# Mutating a helical minibinder against a TetR family regulator

The binder covers a largely helical surface of its target, a TetR family transcriptional regulator from Actinomycetes. Leucine, isoleucine and valine side chains make up much of this surface, along with a tryptophan, several arginines and some acidic residues.

Target sequence: MAARRERRLRRGDGGAGDAKDRARPAGRLTFSERLRPIDLAVRDWARRDPAVAERLRRVDNRRMELLRETIGTFCTDPDEIEARSLMAFCMAIGSHFLAAEHPGRTRAEVIETAGSLILDRPPHRLGH

Starting binder, 78 residues: MKREERYFRKLIELLEEMLEYVLSGDVSEELAERAIEAGEALAEAIKKGDFVPEEAEEEFDRALEKMKREARERRRRR

Folding the sequences together gives this model.
């Protein structure tokens, strides 16, 4: 019973059609190429200005809330929700700073695949 | 000097209000893109140590205010 329910939750969340929908709010907000120059400017200035750093902390806390809501639709473990949320957020921020190239792929393609991996956790195989 | 600080304050406010706009409900992607485009002009000016035309700063203010009003309106309708 419990294993079937948990597997059903994982399959439902990991279904092929759901990755786009689950990544959508966080991806649109945090991966927007249009927002990147603004976010980088603010984060750079926050390193020198405690008042801006405090405001940015609140923005980032709200971003984490959005990620938790998204991931909470298919995860029930609070520690897993937090970890997946952090991973998604780190990927979004890192994509702004990383200069690495992706042979044969665009950054956007790689981020979409990474988002699917974060949101489509395979049952039990990776936990061990 | 003060201009750069004004631009930064506008940019952090844009980050704040964009999140509230998204969280308030349906998003006009056109309005969000207008606000981001205007913010990009401010960010570029900061990076270059330059000024934006007054019209560009006014467009930022208009787009930001419209986002705030729509988010407020959606909260009232809940």
């Amino acid at each position: 019973m419990a294993a079937r329910r948990e597997r059903r939750l994982r399959r439902g969340d990991g279904g092929a059609g759901d990755a786009k929908d689950r990544a959508r709010p966080a991806g649109r907000l945090t991966f927007s190429e249009r927002l990147r120059p603004i976010d980088l400017a603010v984060r750079d200035w926050a390193r020198r200005d405690p008042a801006v750093a405090e405001r940015l902390r609140r923005v980032d806390n709200r971003r984490m809330e959005l990620l938790r809501e998204t991931i909470g639709t298919f995860c029930t473990d609070p520690d897993e929700i937090e970890a997946r949320s952090l991973m998604a957020f780190c990927m979004a921020i890192g994509s702004h700073f990383l200069a690495a190239e992706h042979p044969g792929r665009t950054r956007a393609e790689v981020i979409e695949t990474a988002g699917s991996l974060i949101l489509d956790r395979p049952p039990h195989r990776l936990g061990h | 000097m003060k201009r750069e600080e004004r631009y930064f304050r506008k940019l952090i406010e844009l980050l704040e209000e964009m999140l509230e706009y998204v969280l308030s409900g349906d998003v006009s992607e056109e309005l969000a893109e207008r606000a981001i485009e205007a913010g990009e002009a401010l960010a570029e000016a900061i990076k270059k140590g330059d000024f934006v035309p007054e019209e560009a700063e006014e467009e930022f203010d208009r787009a930001l205010e419209k986002m705030k009003r729509e988010a407020r309106e959606r909260r009232r309708r809940r």

All structures and outcomes described here are computed predictions, and none has been tested by experiment.

The starting binder lays its first helix along the site, while its second helix reaches target R34 and L35. Each step mutates the incumbent, the best design so far, and is compared with it. Target residues are always labelled as such, and all others belong to the binder.

## 1. L15Y/I36V

L15, in the first helix, rests against target L35, D39 and V42, and I36, in the second, against target R34 and L35. With both mutated, the modelled interface deteriorates sharply. The variant cannot be placed reliably, and the starting design remains the incumbent. Tyrosine may be too bulky for the leucine's space, though its effect cannot be separated from that of I36V.

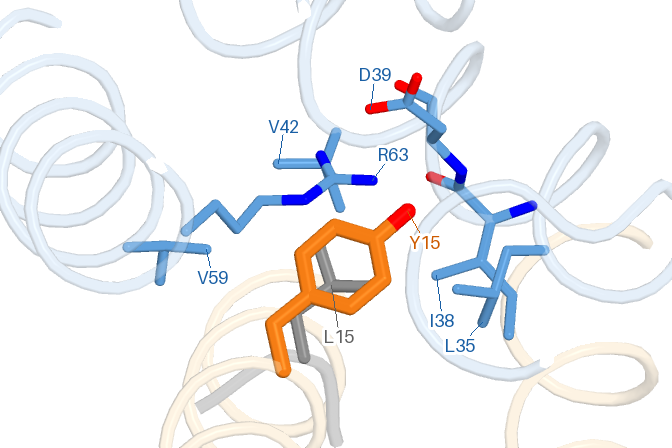
L15Y beside target L35, I38, D39 and V42, with the old side chain in gray, the new one in orange and target residues in blue. The close-ups each come from a single predicted structure, whose polar contacts are dashed; a bond that most other predictions lack is treated as absent in the text.

## 2. E16D

This mutation removes one methylene from E16, which forms a salt bridge with target R55 and touches target V59. The variant comes out behind in the prediction. D16 only grazes target V59 and R62, and the salt bridge is gone. Since the charge is unchanged, shorter reach is the likely cause.

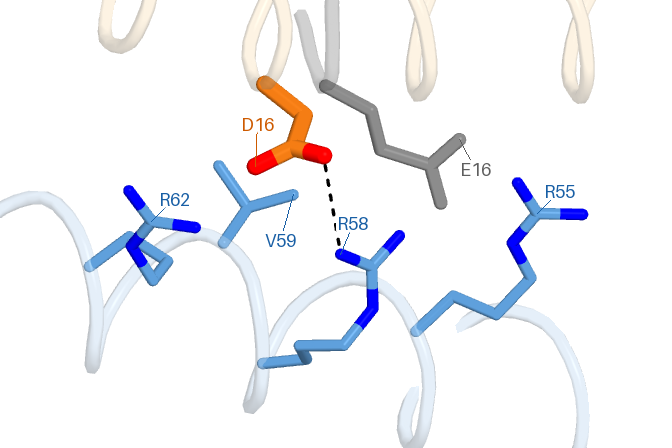
E16D with target R55, R58, V59 and R62.

## 3. L19W/A43D

L19 lies against target V59 and R63, whereas A43, in the second helix, has no lasting contact with the target. The double mutant is expected to be a much weaker binder. No dependable binding mode emerges. The large indole could crowd the interface, or aspartate, a poor helix former, could unsettle the second helix.

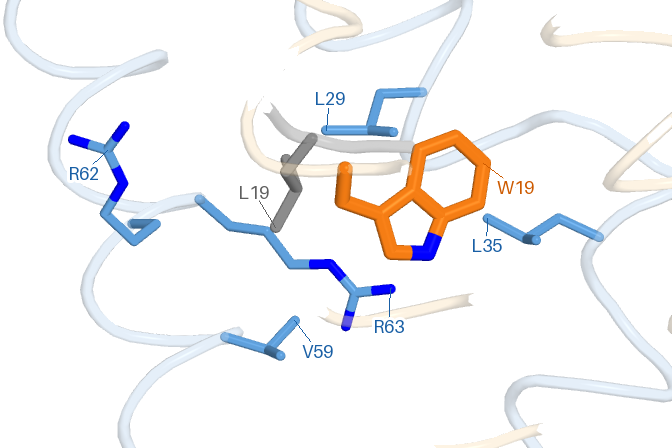
L19W, laid onto the earlier design's pose, near target L29, L35, V59 and R63.

## 4. L11F

An aromatic ring replaces L11, a first-helix residue that leans on target I38. This is computed to be highly unfavorable, and the prediction no longer settles on a placement. Both side chains are hydrophobic, so the trouble probably lies in the size and flat shape of phenylalanine.

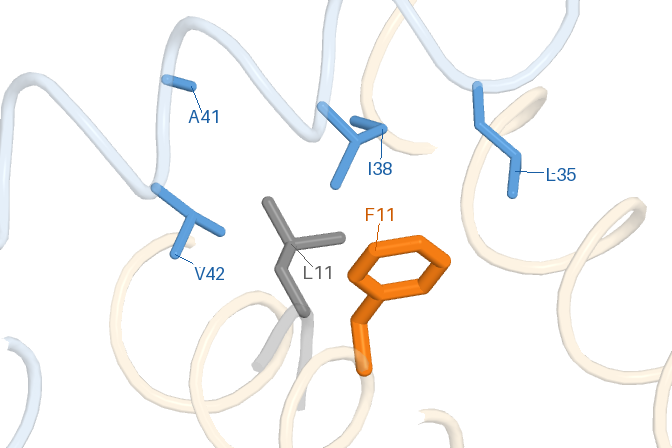
L11F among target L35, I38, A41 and V42.

## 5. L15D

L15 now changes alone, putting a carboxylate where leucine meets target L35, D39 and V42. The mutation is expected to reduce affinity greatly. There is no trustworthy complex to inspect, but aspartate would presumably give up nonpolar packing while bringing a negative charge close to target D39.

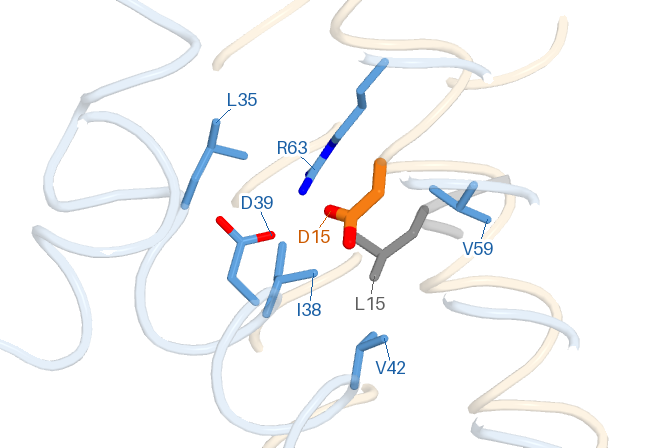
L15D with target L35, D39, V42 and V59.

## 6. I12E/E40Y

I12 sits among target V42, R55 and L56, and E40, in the second helix, pairs with target R34. Mutating both leaves the variant far behind in the prediction, with its position on the target uncertain. A charge in a largely nonpolar spot and the removal of a salt bridge are both plausible costs.

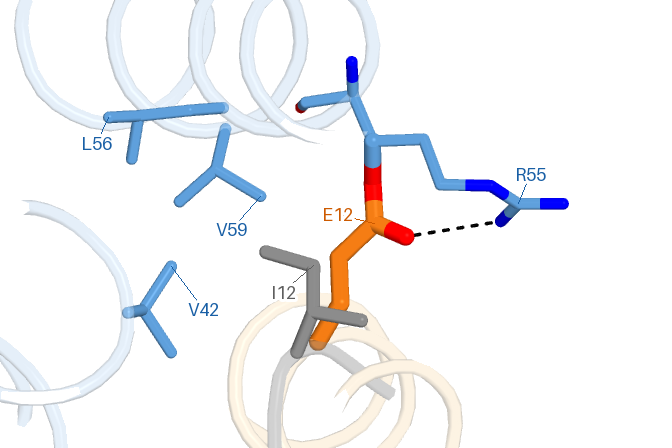
I12E facing target V42, R55, L56 and V59.

## 7. G39Y/E40G

These neighbors lie in the second helix, where G39 just brushes target I38 and E40 makes its salt bridge to target R34. The modelled interface deteriorates. Y39 reaches target L35, but G40 makes little contact and the binder shifts, taking L15 off target L35 and V42 and I36 off target R34. The tyrosine's new packing apparently fails to repay these losses.

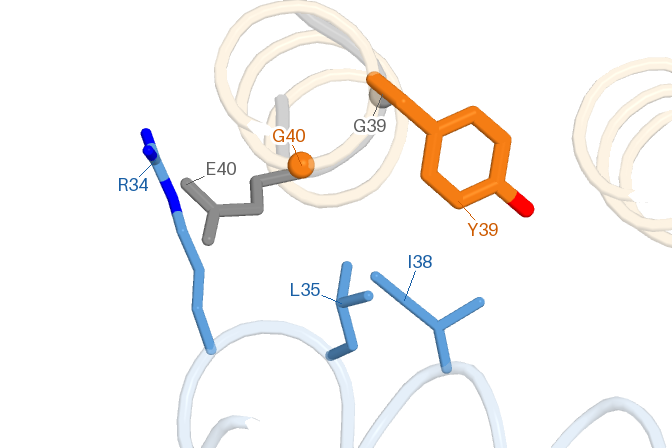
G39Y/E40G near target R34, L35 and I38, with the old binder laid onto the new pose.

## 8. I12F/E37V

Phenylalanine takes the place of I12 against target V42, R55 and L56, and valine replaces E37, which has only a glancing contact with target R34. The pair is computed to be strongly unfavorable and yields no convincing placement. An oversized side chain at position 12 is a reasonable suspect, although valine could also weaken the second helix.

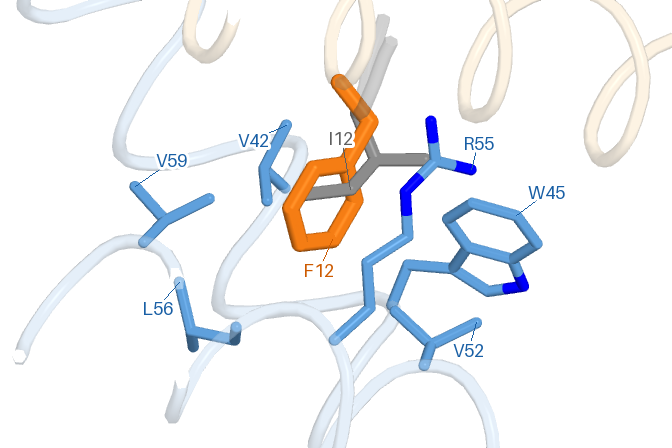
I12F among target V42, W45, V52, R55 and L56.

## 9. I12E/L23N

I12, next to target V42, R55 and L56, again becomes glutamate, this time with a mutation at L23, which skims target R62 and L66. The variant is expected to be a weaker binder than the starting design. E12 still touches target V42 and forms a salt bridge with target R55, N23 hydrogen-bonds to target R24, and E5 meets target W45. These gains may not cover the cost of partly burying a charge and losing contact with target L56.

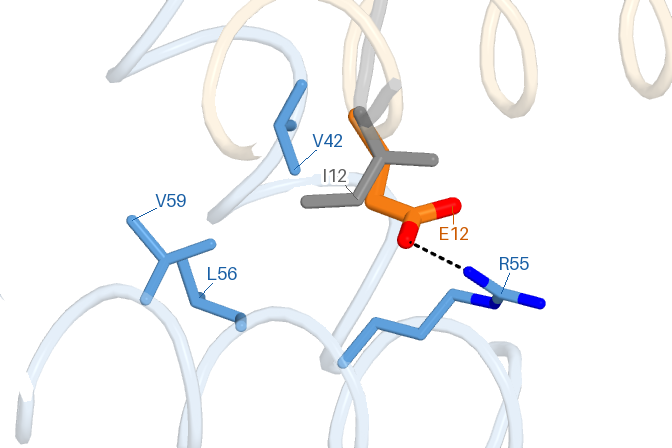
I12E with target V42, R55, L56 and V59.

## 10. F8A

F8, early in the first helix, presses against target A41 and W45. When it is cut back to alanine, the modelled interface improves greatly, and the variant becomes the incumbent.

A8 still touches target W45, but the binder moves. R9 now lies against target W45 and D49, and I12 reaches target A41. In exchange, L11 leaves target I38, I12 leaves target R55 and L15 leaves target L35. The phenyl ring probably holds the helix away from a better overall fit.

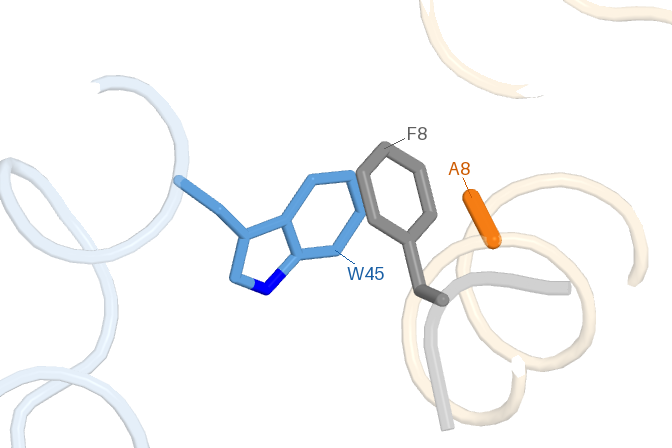
F8A beside target W45, with the old binder laid onto the new pose.

## 11. I36W

In the F8A incumbent, I36 contacts target L29, R34 and L35. Tryptophan here comes out about level in the prediction and is not kept. W36 has the same partners, while the binder shifts so that E4 and E5 take over from R9 at target W45. Position 36 seems able to accommodate extra bulk without profiting from it.

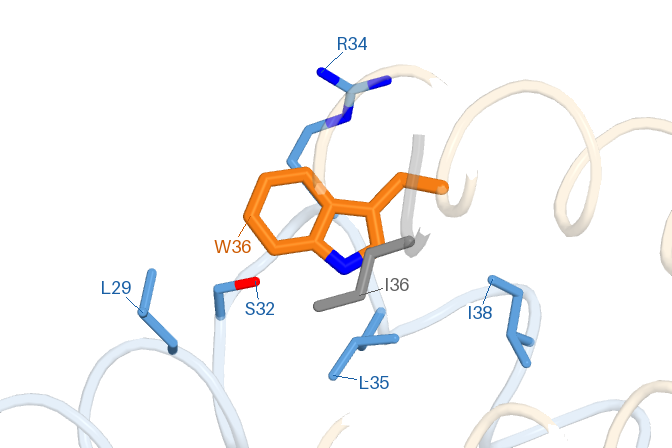
I36W with target L29, R34, L35 and I38.

## 12. E13Q

This mutation neutralizes E13, which only brushes target R55. Predicted affinity is essentially unchanged, and the incumbent stays. Q13 is just as loosely engaged, which suggests that the charge here matters little. Elsewhere, E37 loses a salt bridge to target R34 and E40 stops packing against that arginine, at no evident cost.

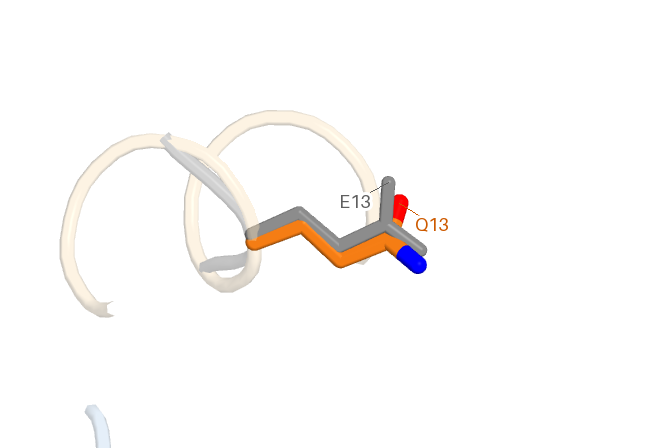
E13Q, with no target residue close enough to be drawn.

## 13. I12V/E40Q

I12 now touches target A41, V42, W45 and V52, while E40 lies along target R34 and pairs with its charge. The two conservative mutations are expected to enhance affinity, making F8A/I12V/E40Q the incumbent.

In a shifted pose, V12 nestles among target V42, V52, R55 and L56. Q40 hydrogen-bonds to the backbone of target R34 and rests on target I38. E4 and E5 replace R9 at target W45, which brings E5 near the like charge of target D49. Valine may fit the nonpolar patch more easily, and glutamine can donate a hydrogen bond where glutamate cannot, but neither mutation can be credited alone.

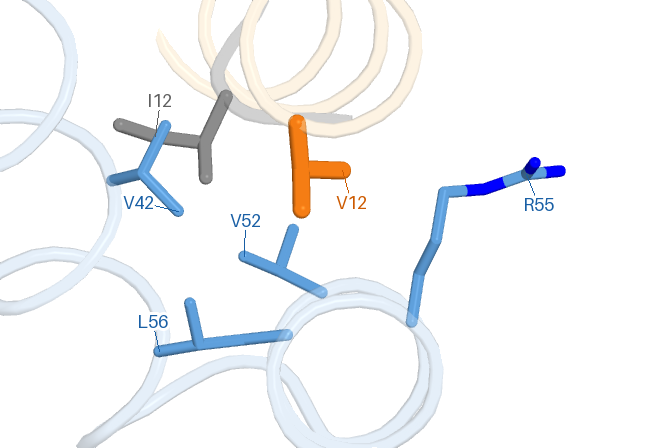
I12V among target V42, V52, R55 and L56, with the old binder laid onto the new pose.

## 14. E5H/V12Q

E5 touches target W45 close to the acidic target D49, and V12 contacts target V42, V52, R55 and L56. Replacing both is computed to be unfavorable. H5 gains a hydrogen bond to target D49 and Q12 one to the backbone of target R55. However, position 12 loses target V52, E13 leaves target R55, A43 leaves target I38, and the E16 salt bridge to target R58 breaks. A longer, polar residue at 12 may disturb more than the hydrogen bonds repay.

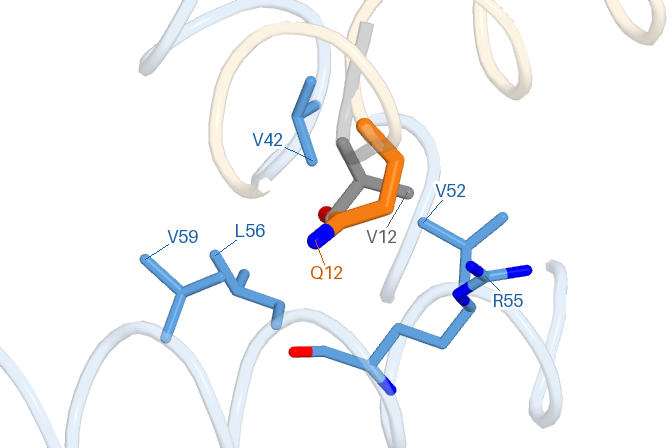
V12Q with target V42, V52, R55 and L56.

## 15. L23E/S24E

At the end of the first helix, L23 touches target A26 and makes a backbone hydrogen bond to target R22, which S24 grazes. Two glutamates leave the modelled interface about as good as before and are not adopted. E24 finds no steady partner. E23 forms a salt bridge with target R62 while E20 loses its own, so one ion pair seems simply to replace another.

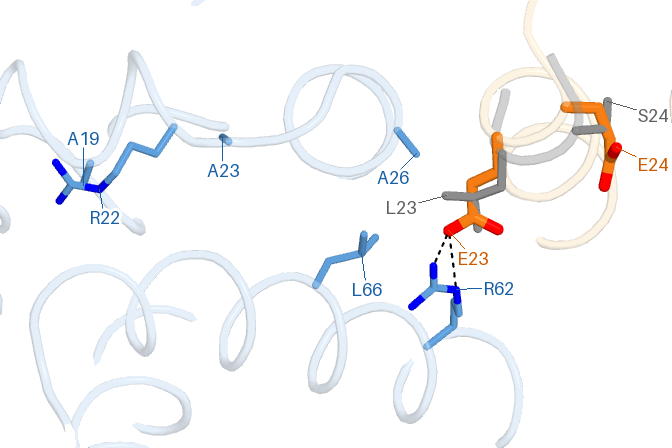
L23E/S24E near target R22, A26, R62 and L66.

## 16. E5Q/E16F

E5 sits by target W45 and D49, and E16 contacts target V59 while forming salt bridges with target R55 and R58. The variant roughly ties with the incumbent in the prediction and does not replace it. The binder shifts, Q5 hardly reaches target W45, and F16 spreads over target V42, V52, R55, L56 and V59. Nonpolar packing may compensate for the lost salt bridges, an option that the short aspartate of step 2 lacks.

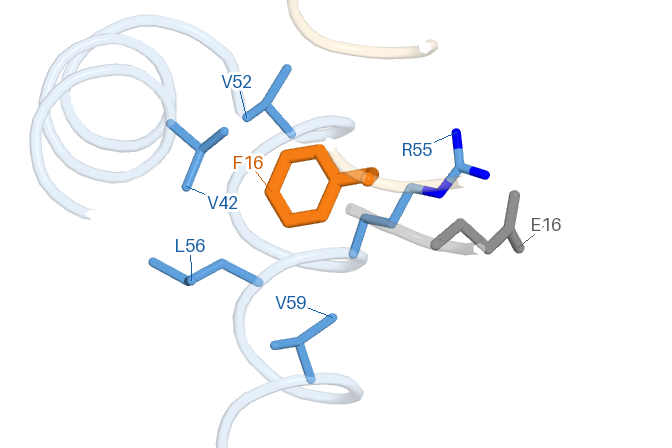
E16F against target V42, V52, R55, L56 and V59, with the old binder laid onto the new pose.

## 17. V12A

V12, among target V42, V52, R55 and L56, is trimmed to a methyl group. The mutation is computed to be roughly neutral, and valine stays. A12 retains target V42 and R55, and E16 adds packing against target R58. In this background, position 12 apparently need not fill all the available space.

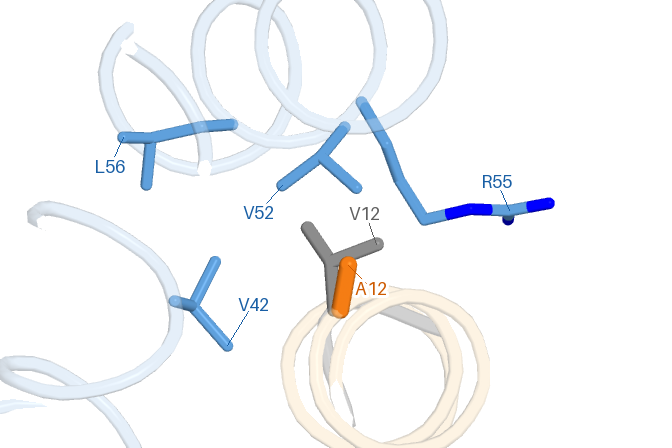
V12A with target V42, V52, R55 and L56.

## 18. L19T

In the incumbent, L19 lies against target A26 and T30. Threonine here is expected to reduce affinity and is not carried forward. T19 touches target R62 instead and V22 gains target L29, but E5 leaves target W45, and E16 loses its packing with target R55 and its salt bridge to target R58. Leucine's shape and helix preference probably help seat the whole first helix.

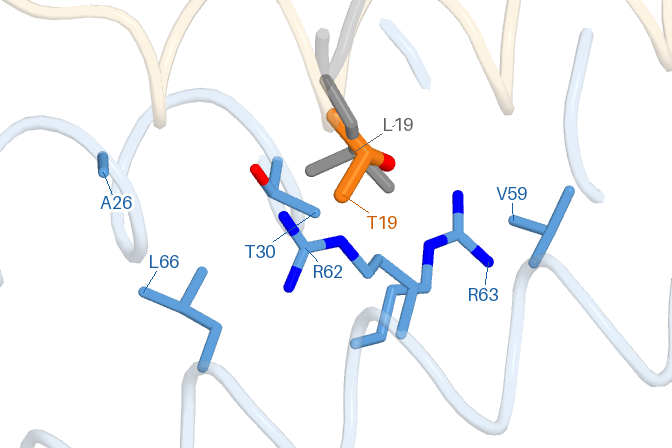
L19T among target A26, T30, V59 and R62.

## The best design and what the target wants

The best design is F8A/I12V/E40Q, from step 13. It comes out far ahead of the starting design in the prediction, with a confidently modelled interface.

Its sequence: MKREERYARKLVELLEEMLEYVLSGDVSEELAERAIEAGQALAEAIKKGDFVPEEAEEEFDRALEKMKREARERRRRR

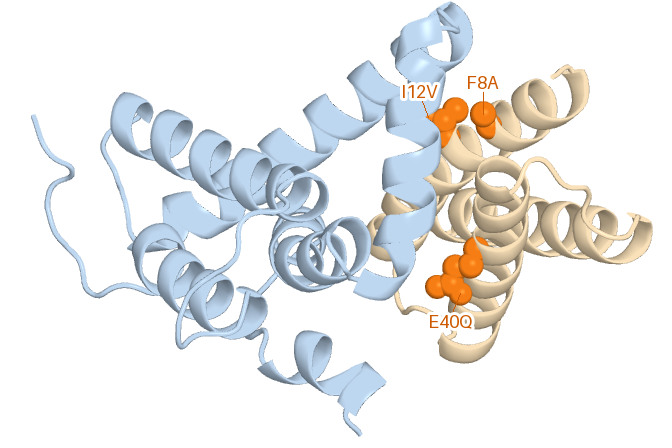
The whole final complex, with the target in pale blue, the binder in pale orange and the side chains of F8A/I12V/E40Q as orange spheres.

The predictions favor a first helix with a compact, aliphatic face at positions 8, 11, 12, 15 and 19. The clearest gain comes from alanine at 8, opposite target W45. Position 12 suits a small nonpolar residue against target V42 and R55, with valine and alanine about equal. Leucine remains the preferred choice at 11, on target I38, at 15, on target I38, V42 and V59, and at 19, on target A26 and T30.

Around this core, position 16 appears to need reach, whether as glutamate pairing with target R55 and R58 or as phenylalanine covering the nearby nonpolar surface. On the second helix, position 36 accepts isoleucine or tryptophan against target R34 and L35, and glutamine at 40 is favored together with V12. Positions 13, 23 and 24 tolerate the changes in charge tried.

The predictions argue against a ring at 11, an acid at 15 and shorter side chains at 16 or 19. Aromatics at 12, 15 or 19 and polar residues at 12 also fare poorly, though only tested alongside other mutations. Added hydrogen bonds and salt bridges do not reliably raise predicted affinity, so the fit of the nonpolar face comes first.